# A helix laid across a DUF1508 domain

The surface covered by this binder spans strands, a helix and adjoining loops of a DUF1508 domain-containing protein from Mycobacteriaceae. Much of it is hydrophobic, bordered by accessible backbone groups and a polar loop.

Target sequence: MRRPGLYVRQSENGDGEFWYVIKSPNGHILATSEMFPSRSNAKRAARAFIRLVAPVTVEFSYWAGPVPPLRAKGYRLVTERIR

Starting sequence of the 94-residue minibinder: SGRLSRRQKRTVRQLVDTLVDAATNESYSPFVQKVRFLHAAIRIDRAFRRVGNPAYIRSLDRLAAVAERVKRGEPLDARDVRRAAAPVQRAVDQ

This is the structural model for those sequences.
């Protein structure tokens, strides 16, 4: 499978705000979204945008996991393809 | 009709700068130009439509036209982008 042409990192701030960042394969930030009320809303918005700039494969990722005191099995990067 | 807050206006001004930068920065590939331009344009469109102010929405006419051509594969033209950005900038500066 070919490398993704774009990477979308979904982030959150703990105050119920979610956003995404679009990165090139080289790690450069190309775009940052406004705030959304959920990961689902941010992902849906990212998918809608990706449809406009196709055709590249896109990896969507976000940090998930329990509170930091569980670091041995704590936060991990969850990834998936959304294009 | 509603108006953008001062913070929202600052954000839109930054997005307008991003539109112009996408079209004029020689270090960007055509694909990077397209991603940066279209994303900024969509953010501006959403911000203006949430407020629902007809003057803001009318200021998007040229930007929408450029965006449609870019979606179809036309290259980003700096003159077209500057012409499209000016009405948007004026709308938030009033």
């Amino acid at each position: 499978m070919r490398r993704p042409g774009l990477y979308v990192r979904q982030s959150e701030n703990g105050d119920g705000e979610f956003w995404y960042v679009i990165k090139s394969p080289n790690g450069h930030i190309l775009a940052t979204s406004e705030m959304f009320p959920s990961r689902s809303n941010a992902k849906r918005a990212a998918r809608a945008f990706i449809r406009l700039v196709a055709p590249v494969t896109v990896e969507f990722s976000y940090w998930a996991g329990p509170v930091p005191p569980l670091r041995a099995k704590g936060y991990r990067l969850v990834t998936e393809r959304i294009r | 009709s509603g108006r953008l807050s001062r913070r929202q206006k600052r954000t839109v001004r930054q997005l307008v700068d991003t539109l112009v930068d996408a079209a004029t920065n020689e270090s960007y590939s055509p694909f990077v130009q397209k991603v940066r331009f279209l994303h900024a344009a969509i953010r501006i469109d959403r911000a203006f439509r949430r407020v629902g102010n007809p003057a803001y929405i009318r200021s998007l006419d040229r930007l929408a036209a450029v965006a449609e051509r870019v979606k179809r594969g036309e290259p980003l033209d700096a003159r077209d982008v500057r012409r499209a950005a000016a009405p948007v900038q004026r709308a938030v500066d009033q």

Every structure and outcome here comes from computation, with no affinity measured.

On the target, strand residues L6, I22 and L30 and helix residues F49, L52 and V53 supply nonpolar surface. Y20, T32, S33 and E34 offer polar partners. The binder meets them mainly with its second helix. Each design is built from the reference, meaning the best design so far, and compared with it. Changes always refer to the binder, and the starting sequence is the first reference.

## The strand and loop around target T32

Design 1 makes the change R43Q in helix 2. Binder R43 hydrogen-bonds to the backbone of target T32 and lies against target S33 and E34. Against the reference, R43Q likely loses on binding. The glutamine only grazes E34, and binder H39 also loses touch with S33. Glutamine can donate hydrogen bonds, but it is shorter than arginine and uncharged, so it probably suits this backbone and acidic loop less well.

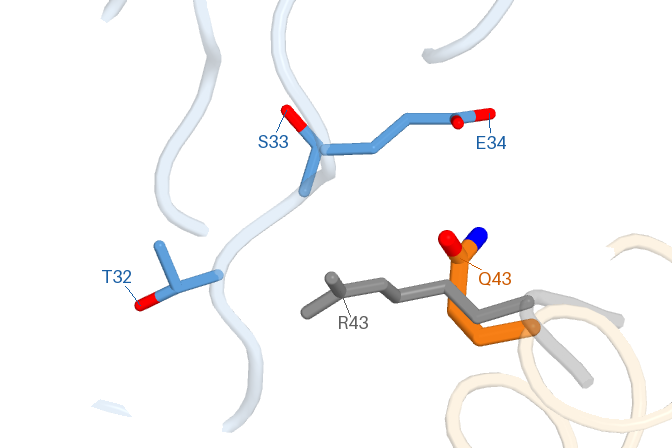
R43Q beside target T32, S33 and E34, with the old side chain in gray, the new one in orange and target residues in blue. In every panel, a dashed line is a polar contact in that particular model; the text follows the consensus of the predictions, so the two can differ.

Design 2 combines R43Q with R46N and R50W, farther along the same helix. Binder R43 holds the T32 backbone, R46 forms a salt bridge with target E34, and R50 brushes that glutamate. The binding prediction is again weaker than for the reference. Q43 and N46 make only glancing contacts, and W50 finds no lasting partner. Removing these positive charges near E34 is a plausible cause, although the changes cannot be weighed separately.

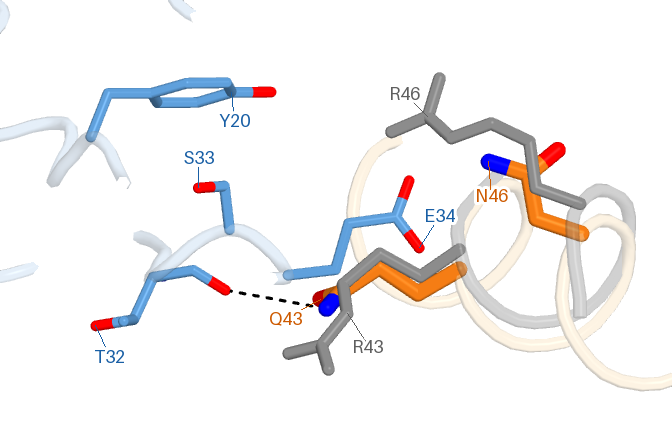
R43Q and R46N with target Y20, T32, S33 and E34.

Design 3 carries R36L, L38W and R43H, all in helix 2. Binder R36 rests on target L30 and hydrogen-bonds to its backbone, L38 lies against target F49, and R43 engages T32 through E34. This variant's predicted affinity falls sharply. No reliable bound arrangement emerges, so its contacts cannot be read. Leucine cannot make the side-chain hydrogen bond of R36, histidine lacks arginine's reach, and tryptophan may crowd F49. Any of these could contribute.

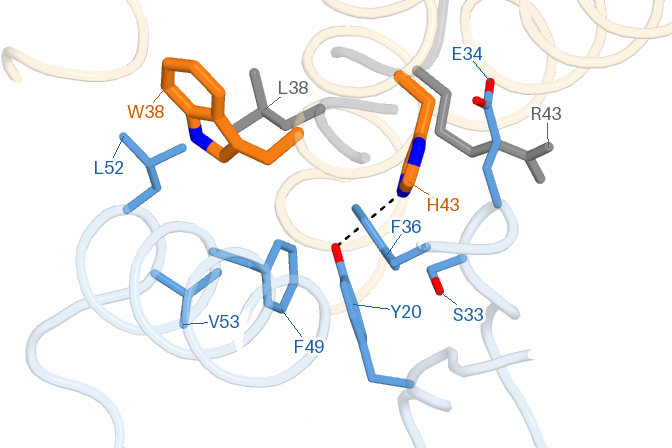
R43H and L38W with target Y20, S33, E34, F36, F49, L52 and V53.

## The hydrophobic patch and its rim

Design 4 makes the change V35I. Binder V35, in helix 2, sits among target L30, F49 and V53. Compared with the reference, V35I is expected to produce about equivalent binding, and the valine stays. Isoleucine touches the same residues. In this setting there appears to be room for an extra carbon but little to gain from it.

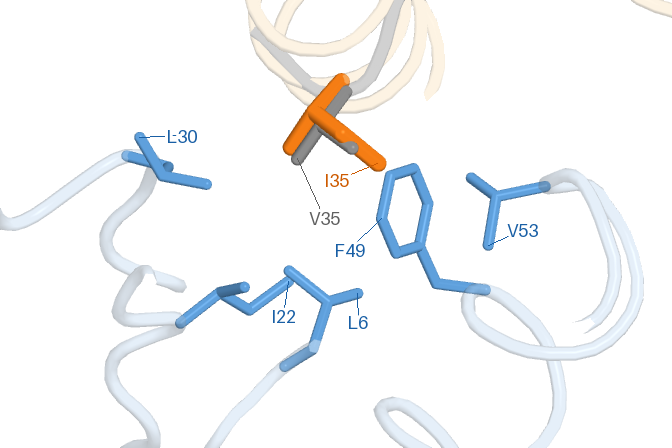
V35I among target L6, I22, L30, F49 and V53.

Design 5 brings together K34Q and R36F in helix 2 and K71F in helix 3. Binder K34 leans on target V53, R36 bonds to the backbone of target L30, and K71 touches target L52. Against the reference, this set likely loses on binding by a wide margin. The complex cannot be modelled with confidence. Phenylalanine might seem a natural neighbour for a leucine, but at position 36 it gives up a backbone hydrogen bond. That may matter, though the lysine changes could be responsible too.

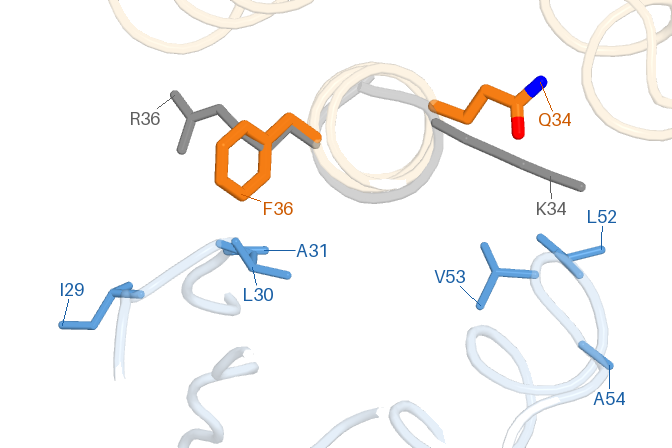
R36F and K34Q overlaid on the reference's pose, with target I29, L30, A31, L52, V53 and A54.

Design 6 pairs L38P with R50H. Binder L38 contacts target F49, while R50 just reaches target E34. Predicted binding is greatly weakened, and the binder has no dependable placement. Proline lacks the amide hydrogen that a helix needs, so it could distort helix 2 in the middle of the binding face. It is the likelier culprit, but is not tested alone.

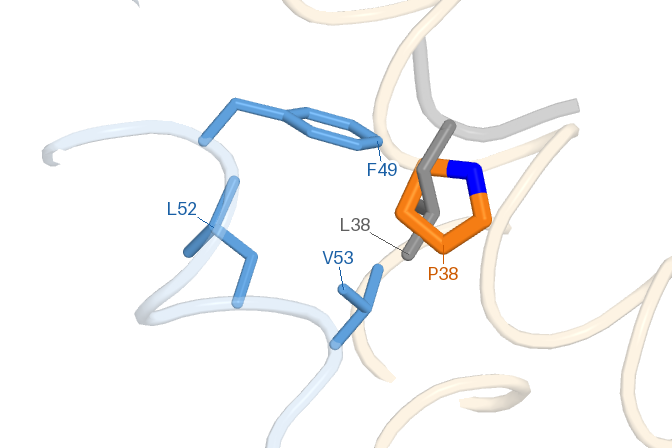
L38P overlaid on the reference's pose, near target F49, L52 and V53.

## Around target Y20 and F49

Design 7 makes the change H39F in helix 2. Binder H39 hydrogen-bonds to target Y20 and nestles against that residue and target A31, S33 and F49. The variant's modelled affinity decreases. Phenylalanine keeps these neighbours and adds target I22 and T32, but the hydrogen bond is gone and binder R43 no longer rests on S33. Broader packing apparently does not make up for losing a polar partner to the tyrosine hydroxyl.

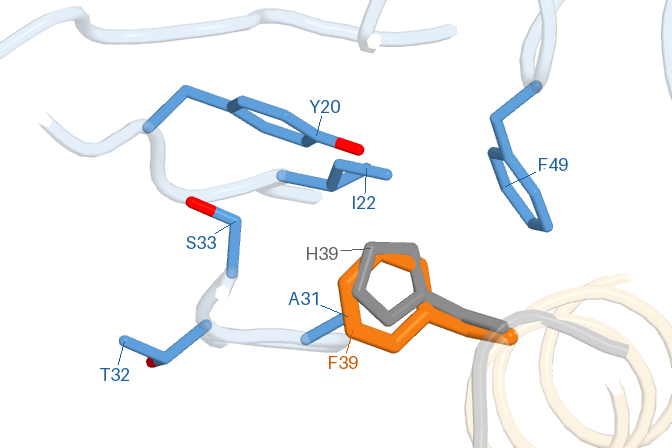
H39F surrounded by target Y20, I22, A31, T32, S33 and F49.

Design 8 combines L38A, R43I and R46S. Binder L38 covers part of target F49, R43 bonds to the T32 backbone, and R46 pairs with target E34. Compared with the reference, these changes are predicted to produce much looser binding. No trustworthy pose results. Shrinking a hydrophobic contact while removing both arginines probably weakens the nonpolar and polar parts of the interface together.

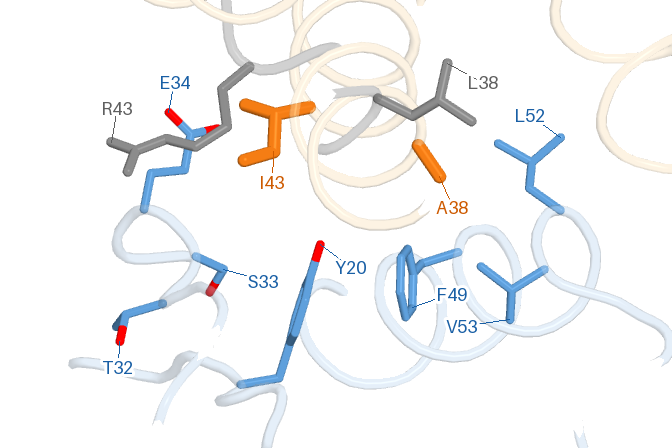
L38A and R43I with target Y20, T32, S33, E34, F49, L52 and V53.

## The patch near target L6 and the binder's framework

Design 9 makes the change F31L. Binder F31, at one end of the contact stretch of helix 2, touches target L6, V53 and V56. Against the reference, F31L likely wins on binding, and this design becomes the new reference. Leucine keeps the contact with L6, while binder V35 gains target L6 and I22. Binder R43 loses its packing against E34. The smaller side chain may let the helix settle closer to the target's strands, improving a neighbour's fit even as its own contacts shrink.

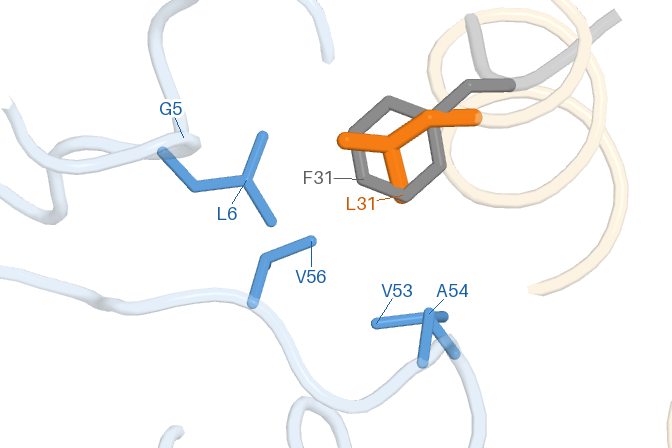
F31L beside target G5, L6, V53, A54 and V56.

Design 10 adds V12L in helix 1, I42V in helix 2 and V70A in helix 3. Binder I42 rests on target F49, whereas V12 and V70 have no persistent contact with the target. The binding prediction improves, and all three changes are carried forward. V42 only skims target F49 and L52, and L12 and A70 still lack steady partners there. Binder H39 gains target I22, and R43 returns to E34 with a salt bridge, while binder K34 and V35 let go of target V53. This suggests a small shift of the helix toward the strands and loop, which cannot be credited to any one change.

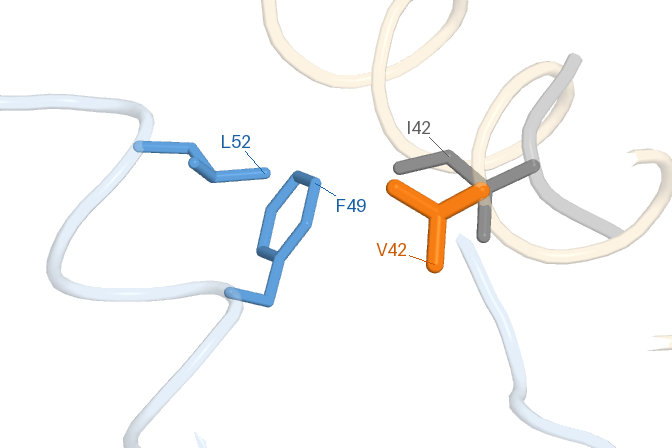
I42V near target F49 and L52.

Design 11 makes the change V35W. Binder V35 is now enclosed by target L6, I22, L30 and F49. The variant's computed affinity drops steeply, and no convincing complex forms in the model. The site is hydrophobic, but an indole ring is probably too large for it.

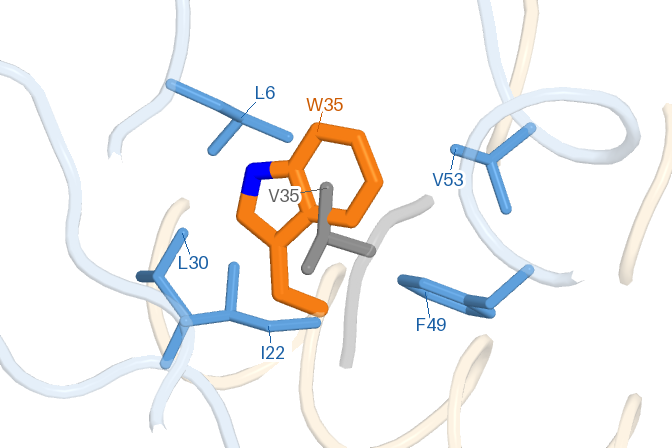
V35W among target L6, I22, L30, F49 and V53.

Design 12 combines V35M, R43K and K71E. Binder V35 fills that same site, R43 engages both the T32 backbone and target E34, and K71 lies against target L52. Relative to the reference, the combination is expected to bind far more loosely. Its placement is uncertain, which leaves the cause open. Methionine is longer than valine, lysine keeps arginine's charge without its broad hydrogen-bonding group, and glutamate reverses the charge at 71.

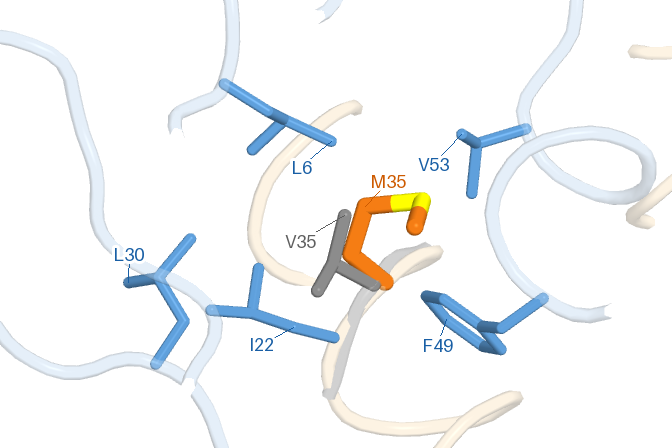
V35M overlaid on the reference's pose, with target L6, I22, L30, F49 and V53.

Design 13 revisits V35I, this time with V51I in the same helix. Binder V35 contacts target L6, I22, L30 and F49, while V51 has no regular target contact. Against the reference, the pair likely loses heavily on binding. I35 keeps valine's partners and adds target V53, and I51 remains out of steady contact. However, binder L31 loses its hold on the target, and R36 loses its hydrogen bond to the L30 backbone. Isoleucine was tolerated in design 4, so either the site has since tightened or V51I does the harm. These designs cannot separate the two explanations.

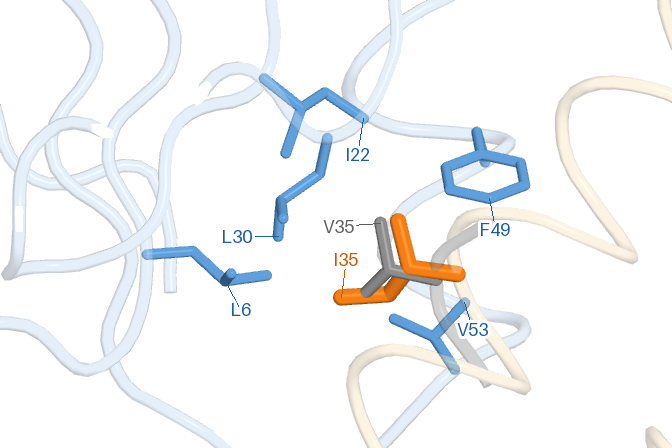
V35I with target L6, I22, L30, F49 and V53.

## The flanks of the interface and the outer helices

Design 14 makes the change R43Y. Binder R43 bonds to the T32 backbone, touches target S33 and forms a salt bridge with target E34. Predicted binding is severely weakened. Tyrosine merely lies against E34. The loss also spreads along the helix, as binder R36 gives up its backbone hydrogen bond and H39 leaves target I22. Together with R43Q, this suggests that arginine's combination of reach, charge and hydrogen bonding helps position the whole helix.

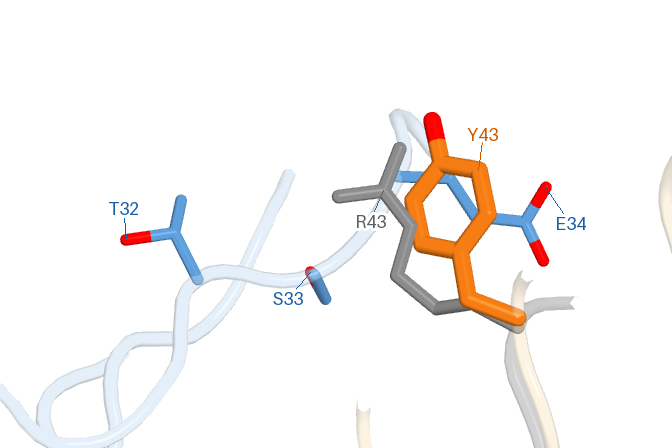
R43Y beside target T32, S33 and E34.

Design 15 pairs Y56D in helix 3 with R83A in helix 4. Neither binder Y56 nor R83 has a sustained contact with the target. The variant's predicted affinity increases, and it becomes the reference. The new residues also stay clear of the target, so contacts do not explain the gain. An effect on the binder's fold or overall charge is possible, but speculative.

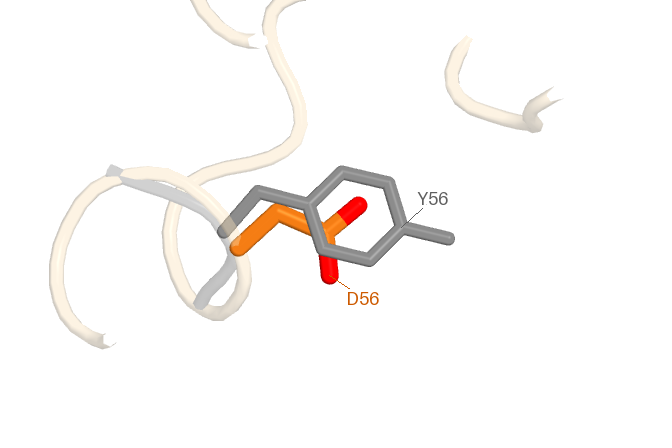
Y56D on the binder, with no target residue near enough to be drawn.

Design 16 makes the change L38H. Binder L38 sits against the ring of target F49. Compared with the reference, L38H is expected to produce far looser binding. Histidine still touches F49, but binder L31 loses target V56, H39 loses target I22, and R43 loses its salt bridge. A flat, polar ring probably fits this nonpolar spot poorly and unsettles the helix on both sides.

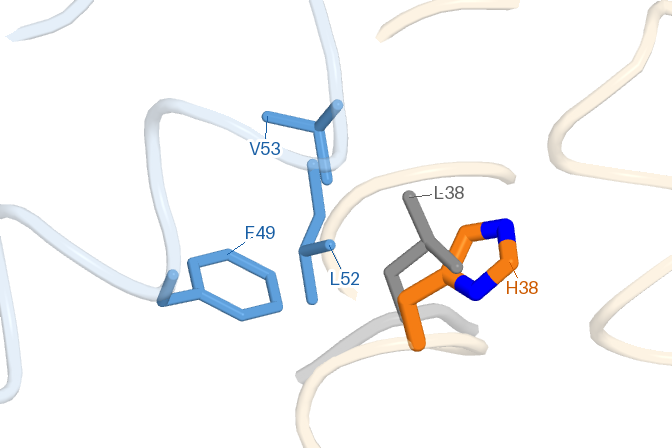
L38H near target F49, L52 and V53.

## The assembled complex

Design 15 is the best overall, carrying V12L, F31L, I42V, Y56D, V70A and R83A. It is predicted to bind far better than the starting design, and its interface is modelled with confidence.

Final sequence: SGRLSRRQKRTLRQLVDTLVDAATNESYSPLVQKVRFLHAAVRIDRAFRRVGNPADIRSLDRLAAVAERAKRGEPLDARDVRAAAAPVQRAVDQ

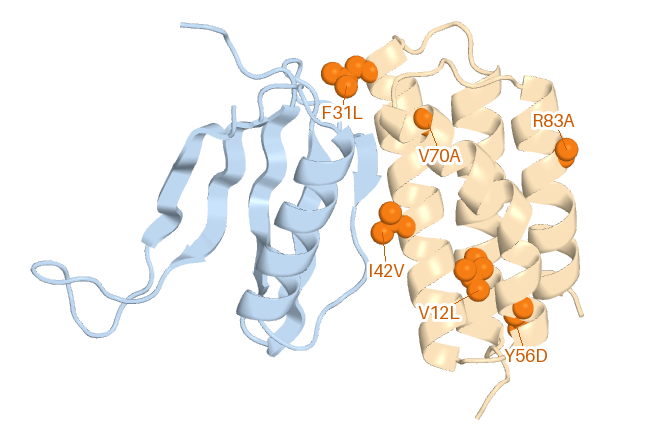
The whole final complex, with the target in pale blue, the binder in pale orange and side chains that differ from the start as orange spheres.

## What the target wants from a binder

The predictions favor a helix that presents modest aliphatic side chains to the hydrophobic patch. Binder L31 meets target L6 and V56 and is preferred to phenylalanine. Binder V35 fits among target L6, I22, L30 and F49, and binder L38 covers F49. Binder V32 on target L30 and K71 on target L52 complete the rim, though neither is tested alone.

They also favor specific polar partners beside that patch: histidine at binder position 39 for target Y20, and arginine at 43 for the T32 backbone and E34. Binder R36 bonds to the target's L30 backbone, and R46 pairs with target E34 and touches target F36. Both look worth keeping, although they are only ever changed in combination.

The changes to avoid, by these predictions, are a bulky ring at binder position 35, a polar ring or probably a proline at 38, and substitutions that give up the hydrogen bonds at 39 and 43. Added contact is no guarantee of better predicted binding. The favored designs keep the nonpolar packing and the polar bonds seated together along helix 2.